The target was the disulfide bond chaperone from Verrucomicrobiota.

Target sequence: MSDDLDKDAVPEAIEIQCYFVRERNALLVRGDFSPIYTDYYLHLMQHGIRHLPEQDLLLKDGLAALGLHLAARPWNEAIAWTLSWQDPLQNVFLTGSNRAGNLVGRLFTEDVRERDQNLFISQVSVAGREPRQSLIEAHSLDFFELAESYYTRSEQRPARYFRLGGDDFVMISAQPECDLNWLFALDEEAIREIDQRETLSLLEVRHYRFDCGCGPERIYSIIANMNEESLEAVFDGSEVIAAGCPRCGARYTITSEALEAFRREQEK

Starting nanobody (VHH), numbered sequentially along the chain: DVQLVESGGGLVQPGGSLRLSCAASESLSRIRIMAWYRQGPGEQRELVAVIAYTGRSAYADSVKGRFTISRDNAKNMVYLLMSNLRPEDTAVYYCNRPWPEPWGQGTQVTVSS

The predicted pose of the binder on its target:
Amino acid sequence: MSDDLDKDAVPEAIEIQCYFVRERNALLVRGDFSPIYTDYYLHLMQHGIRHLPEQDLLLKDGLAALGLHLAARPWNEAIAWTLSWQDPLQNVFLTGSNRAGNLVGRLFTEDVRERDQNLFISQVSVAGREPRQSLIEAHSLDFFELAESYYTRSEQRPARYFRLGGDDFVMISAQPECDLNWLFALDEEAIREIDQRETLSLLEVRHYRFDCGCGPERIYSIIANMNEESLEAVFDGSEVIAAGCPRCGARYTITSEALEAFRREQEK
Amino acid sequence: DVQLVESGGGLVQPGGSLRLSCAASESLSRIRIMAWYRQGPGEQRELVAVIAYTGRSAYADSVKGRFTISRDNAKNMVYLLMSNLRPEDTAVYYCNRPWPEPWGQGTQVTVSS
């Protein structure tokens, strides 16, 4: 019948604007995440991914929180956030790269490790350097509250996140000499009127899209490192299996023949 | 908030066709993605089809090739053309933005001989 997606189409990029709030010494980062969420939902449908409403909200808020955070970070950083939550048992993985201008996420409810506390983990990667990892206890399933807590406890600079309605979000983070009394007194009304109340200097505009860039080779790499006993268990006598990308959940059909071909190529 | 009113449901025989309509109270040109959901007897509500403002669309595996979602932003309408209907397509169908939005009353589709 009709096609559902143009497989050659590139996801629409959003703009995230970063401003300096003059006289307050703070960064203001904002964007309309509607295009990210559009491609997120198309992705879910294309790959048969189903979420409960609260899981959907959790991922969407996480994508926004990470996107605003990324836009305030150096161009050479890639960042992954992991939320490990115990009741209900679930993990959220979010990642984006400033060089690639991408942002994706996946929620896991199966094969999730039980722990004795809820954790939020941030990993920062820069090419040619060892990744840096920060870990804090998570106290909320509100990703904006999580991100604020991360800033306070790990970045040791306060930040505040605001919802303006629809898919418009704002982060304000302290810079050296920040007017902290002002920062902590902000409410949604102040943010809605921020362009009238404060002098904003545009520093830069960055572009992000919901795009993983994965292919079946990512799955092959993961599976090919398993020993023969584990491979036989995964296939369980079948010639094919279905597997999802660990970053975005895109589904792939993997044949034992294609895996064997991949393994032979790796030995060369 | 956008009010959405579903219509076009009815009783149809297996193999038949129906077109559902969704009228929006506000301009659809400001709404980047619209969806159809359905909920069968004793089942959870499931996403059936989505359409972006550009016309890009995607479908649940259970309806792919049989259902077509479309939108007319000028008329503030979203449509679901259902072809080759099966008894398992029996459900109340809802039009909405993807979560979180309030739900309308939906429109009943019954497929039976």

All structures and binding effects described here came from computation rather than measurement.

## Y59F

Y59F was flagged as probably indistinguishable in binding from the starting design, which served as the reference. In the binder's CDR2, Y59 had rested against D4, in a loop near the target's N terminus. F59 kept the ring but lacked the hydroxyl, and it only grazed the target's M45. Neither the hydroxyl nor the contact with D4 seemed to contribute much, and the mutation was not kept.

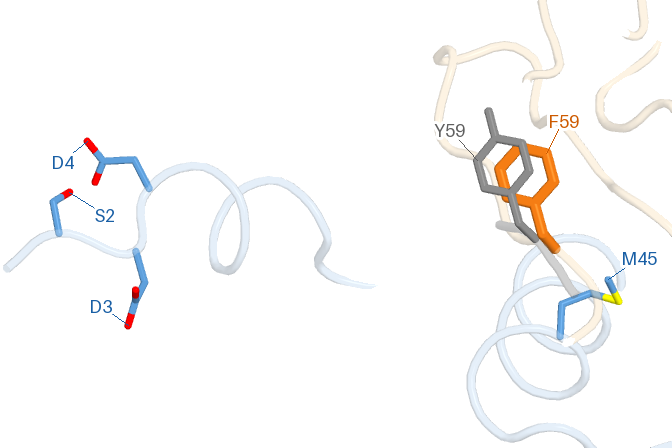
Y59F near the target's D3, D4 and M45, with the old side chain in gray, the new one in orange and target residues in blue. Throughout, dashed lines are the polar contacts of just the one model drawn; the text counts only contacts that most of the models share.

## R56Y

The predicted verdict on the R56Y variant was a greatly impaired binder. R56, in CDR2, had formed a salt bridge with the target's D39 while lying against L5 and L42. Arginine suits such a spot because its flexible aliphatic stem can cover leucines while its charged tip reaches a carboxylate. Tyrosine offers neither the charge nor the flexibility, which probably explained the loss, although the variant could not be placed reliably on the target. R56 stayed.

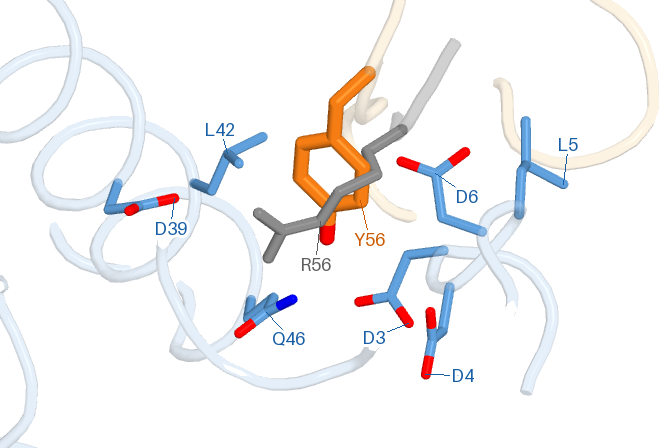
R56Y with the target's L5, D39, L42 and neighboring residues.

## P98K

With P98K, the binder was predicted to hold the target less firmly than the reference did. P98, in CDR3, had sat against Y41 on a target helix. Proline presents a compact nonpolar surface that pairs well with aromatic rings, and it also restricts the backbone of its loop. A long, charged lysine may have given up both advantages. The model settled on no dependable binding mode for this variant, and proline was retained.

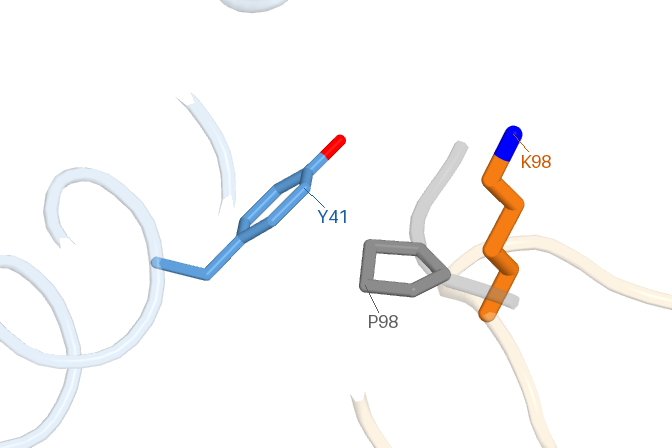
P98K beside the target's Y41.

## A58H

Against the reference, A58H was computed to be far worse. The methyl group of A58, in CDR2, had nestled against the target's L42 and M45, which lie about one helical turn apart and form a hydrophobic patch. Histidine is much larger and more polar, so it may not have fitted where the two proteins came so close. The variant's position on the target was too uncertain to confirm this. The mutation was dropped.

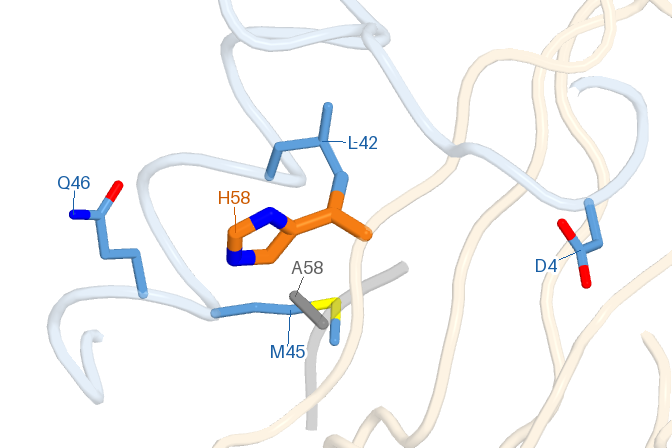
A58H with the target's D4, L42, M45 and Q46.

## R32D

R32D was flagged as probably binding more loosely than the reference. In CDR1, R32 had made a salt bridge to the target's loop residue E12 and had lain across the helical residues S34 and P35. Aspartate reversed the charge and was much shorter. No reliable arrangement of the complex emerged, but a reasonable inference was that an attraction to E12 had become a repulsion, with less side chain left to cover S34 and P35. Arginine was kept.

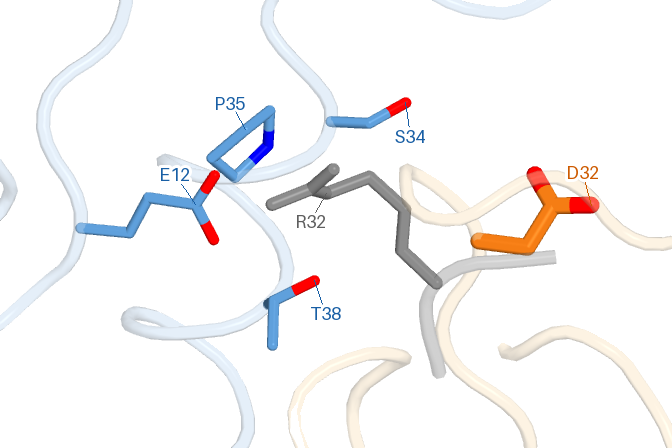
R32D with the target's E12, S34, P35 and T38.

## R56W

For the R56W variant, the predicted verdict was severely weakened binding. Tryptophan brought a broad nonpolar surface to this CDR2 position, but it could not replace the arginine's salt bridge with the target's D39. As with tyrosine, how the variant would sit was left unresolved. Together, the two aromatic substitutions suggested that hydrophobic bulk near the target's L5 and L42 was no substitute for a slender, positively charged side chain. The starting design remained the reference.

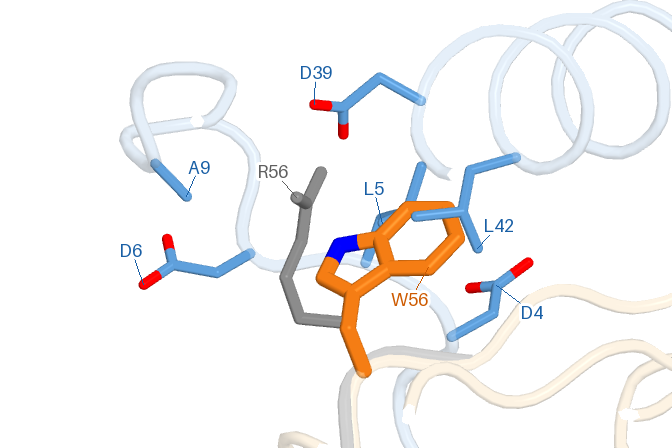
R56W, with the variant laid onto the earlier design's pose, near the target's L5, D39 and L42.

## T54D

With T54D, the binder was expected to hold the target much more firmly. Position 54 lay in CDR2, but neither threonine nor aspartate made a persistent contact with the target, so the contacts did not explain the gain. Aspartate often stabilizes tight turns, and it might have helped shape the loop that carried the binder's Y53 and R56, though this was only conjecture. The variant became the new reference.

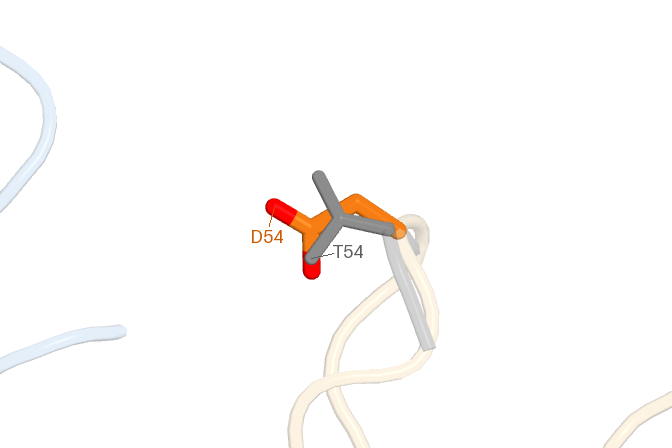
T54D, with no target residue close enough to be drawn.

## I33L

Compared with the T54D reference, I33L came out better in the prediction. I33, in CDR1, had touched the target's T38. L33 kept that contact and also reached Y41, on the next turn of the same helix. Leucine has the same volume as isoleucine but branches one carbon farther from the backbone, which may have let it settle against both residues without added bulk. The mutation was carried forward alongside T54D.

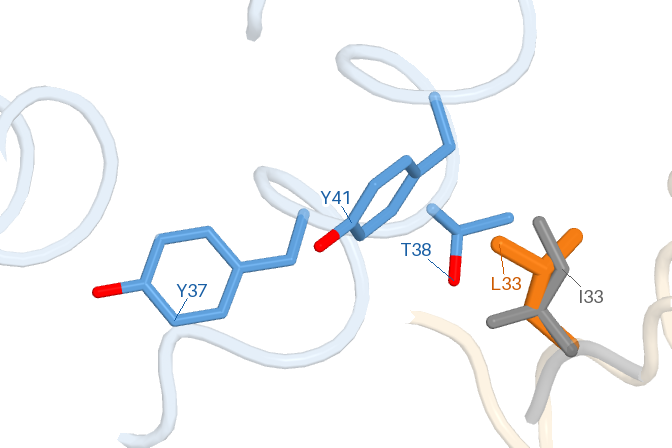
I33L with the target's Y37, T38 and Y41.

## S29A

S29A was flagged as probably binding no differently from the reference. This CDR1 position had no lasting contact with the target as either serine or alanine. Removing a small hydroxyl that had no partner across the interface was consistent with a neutral result. The reference kept S29.

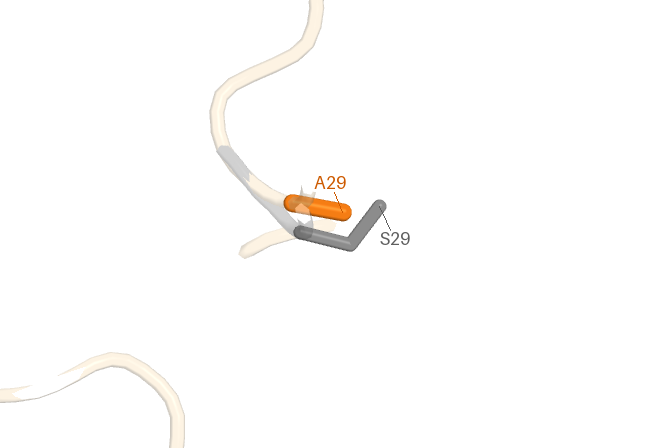
S29A, with no target residue near enough to show.

## L33F

The L33F variant was judged a far poorer binder in the prediction. In CDR1, leucine had fitted against the target's T38 and Y41. Phenylalanine is also hydrophobic, but its ring is larger, flat and rigid, and the space beside the helix may have been too tight for it. The modelled complex was too uncertain to show whether it clashed. L33 remained in place.

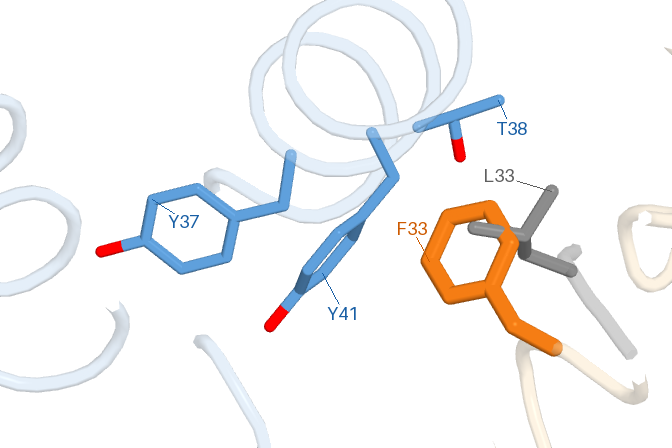
L33F with the target's Y37, T38 and Y41.

## P100A

With P100A, the binder's predicted hold on the target was firmer. Neither residue at this CDR3 position touched the target consistently, so no direct contact accounted for the improvement. Replacing proline frees the backbone, which might have helped the binder's neighboring P98 and W99 settle against the target. The mutation joined T54D and I33L in the reference.

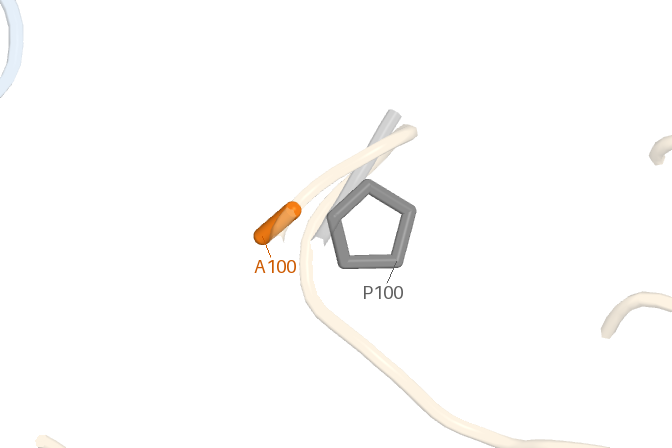
P100A, with no target residue within drawing range.

## L33I

Against the updated reference, L33I was computed to be about equivalent. It restored the original CDR1 residue, now in a binder carrying both T54D and P100A. Leucine had contacted the target's T38 and Y41, whereas isoleucine here contacted only Y41.

The earlier advantage of leucine therefore did not reappear. Isoleucine had touched T38 in the earlier background, so reaching Y41 may have been what mattered, with either isomer able to do so once P100A was present. The safer conclusion was that a medium-sized aliphatic side chain suited the site. The reference retained L33.

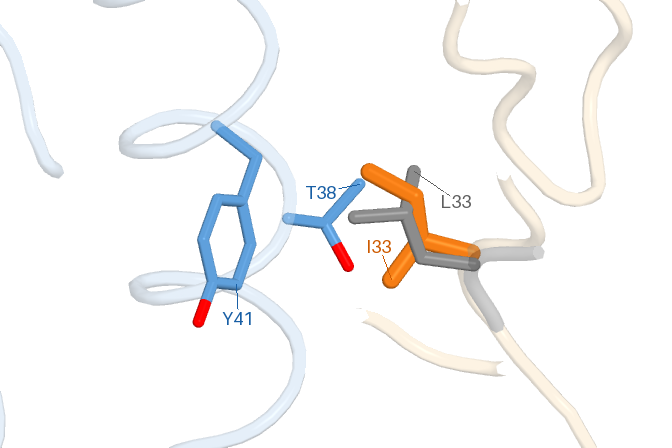
L33I beside the target's T38 and Y41.

## P98V

P98V was flagged as a probably weaker binder than the reference. Valine at this CDR3 position still lay against the target's Y41, as proline had, so the contacts alone did not explain the decline. Since a small nonpolar replacement fell short, as lysine had, the useful feature was probably proline's own ring shape or its restraint on the loop. The mutation was not adopted.

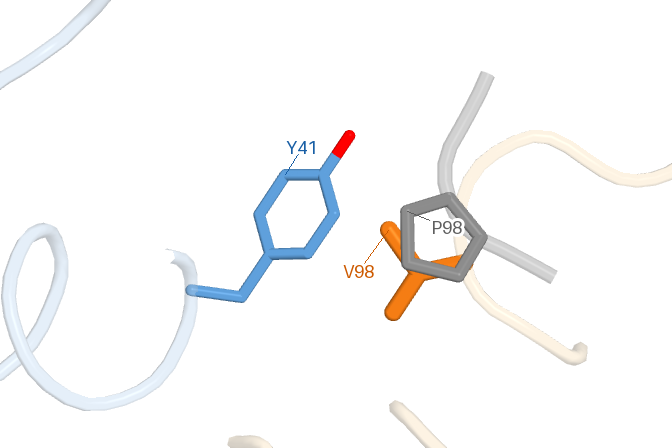
P98V beside the target's Y41.

## L33D

The predicted verdict for L33D was a large loss of binding. In CDR1, D33 stayed against the target's T38 and formed a hydrogen bond with it, but it lost leucine's contact with Y41. Elsewhere, the binder's Y53 came to rest on T38, while the salt bridge between the binder's R32 and the target's E12 disappeared.

A carboxylate is costly to remove from water, and the new hydrogen bond apparently did not repay that cost or make up for the lost interactions. Leucine was kept.

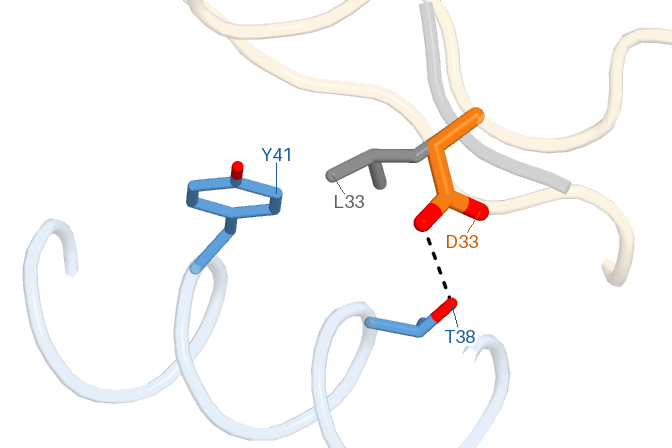
L33D beside the target's T38 and Y41.

## P98F

With P98F, the binder was predicted to grip the target far less firmly. F98 still met the target's Y41 from CDR3, but the binder as a whole shifted. Its R32 gained a hydrogen bond to the target's T38, and its R56 gained a contact with A9. In exchange, its E46 lost a salt bridge to the target's R50, its A58 left L42, and its W99 came away from P53.

The larger ring seemed to have been accommodated at the expense of contacts across the interface. Like lysine and valine, phenylalanine also lacked proline's backbone constraint. The reference was unchanged.

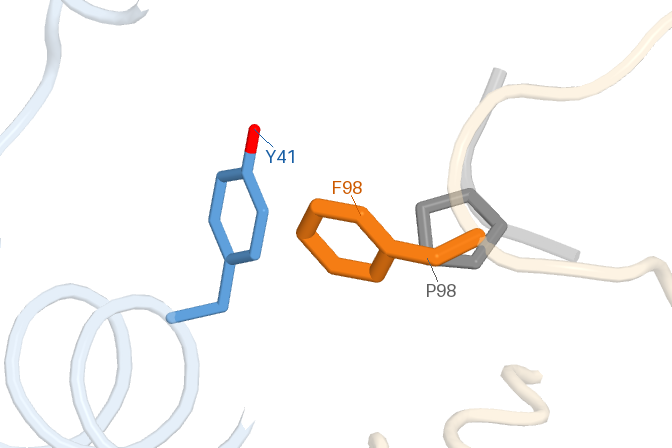
P98F beside the target's Y41, with the old binder laid onto the new pose.

## Final design

The best design overall carried I33L, T54D and P100A. It was predicted to bind far better than the starting nanobody, and its interface was modelled with confidence.

Final sequence: DVQLVESGGGLVQPGGSLRLSCAASESLSRIRLMAWYRQGPGEQRELVAVIAYDGRSAYADSVKGRFTISRDNAKNMVYLLMSNLRPEDTAVYYCNRPWAEPWGQGTQVTVSS

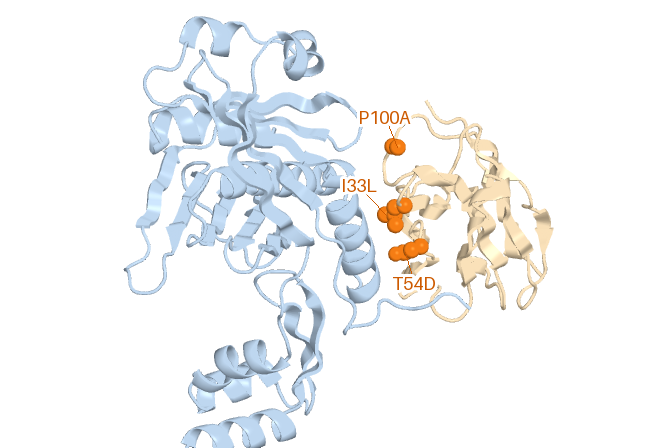
The whole final complex, with the target in pale blue, the binder in pale orange and the side chains that differ from the start as orange spheres.

## What the predictions favored

The predictions favored close-fitting nonpolar side chains along the target's helical face of T38, Y41, L42 and M45. Binder position 33 did best with leucine or isoleucine, and position 98 with proline against Y41. Alanine at 58 suited the L42 and M45 patch far better than histidine did. The binder's L47 and V50 also covered M45, and its W99 lay against the target's P53 and D56, although these positions were never varied.

Around that face, the predictions favored arginine at binder positions 32 and 56, paired with the target's E12 and D39. Untested support came from the binder's Y53, hydrogen-bonded to E12, and from framework residues E46 and D61, which formed salt bridges with the target's R50 and R251. The binder's K64 also sat near R251, a like-charge pairing whose effect was not examined. Away from direct contact, aspartate at 54 and alanine at 100 were favored for reasons that remained unclear, while the conservative changes at 29 and 59 made little difference.

The changes to avoid, according to the predictions, were aromatic rings at binder positions 33, 56, 58 and 98, acidic residues at 32 and 33, and replacement of P98 even by a small nonpolar residue.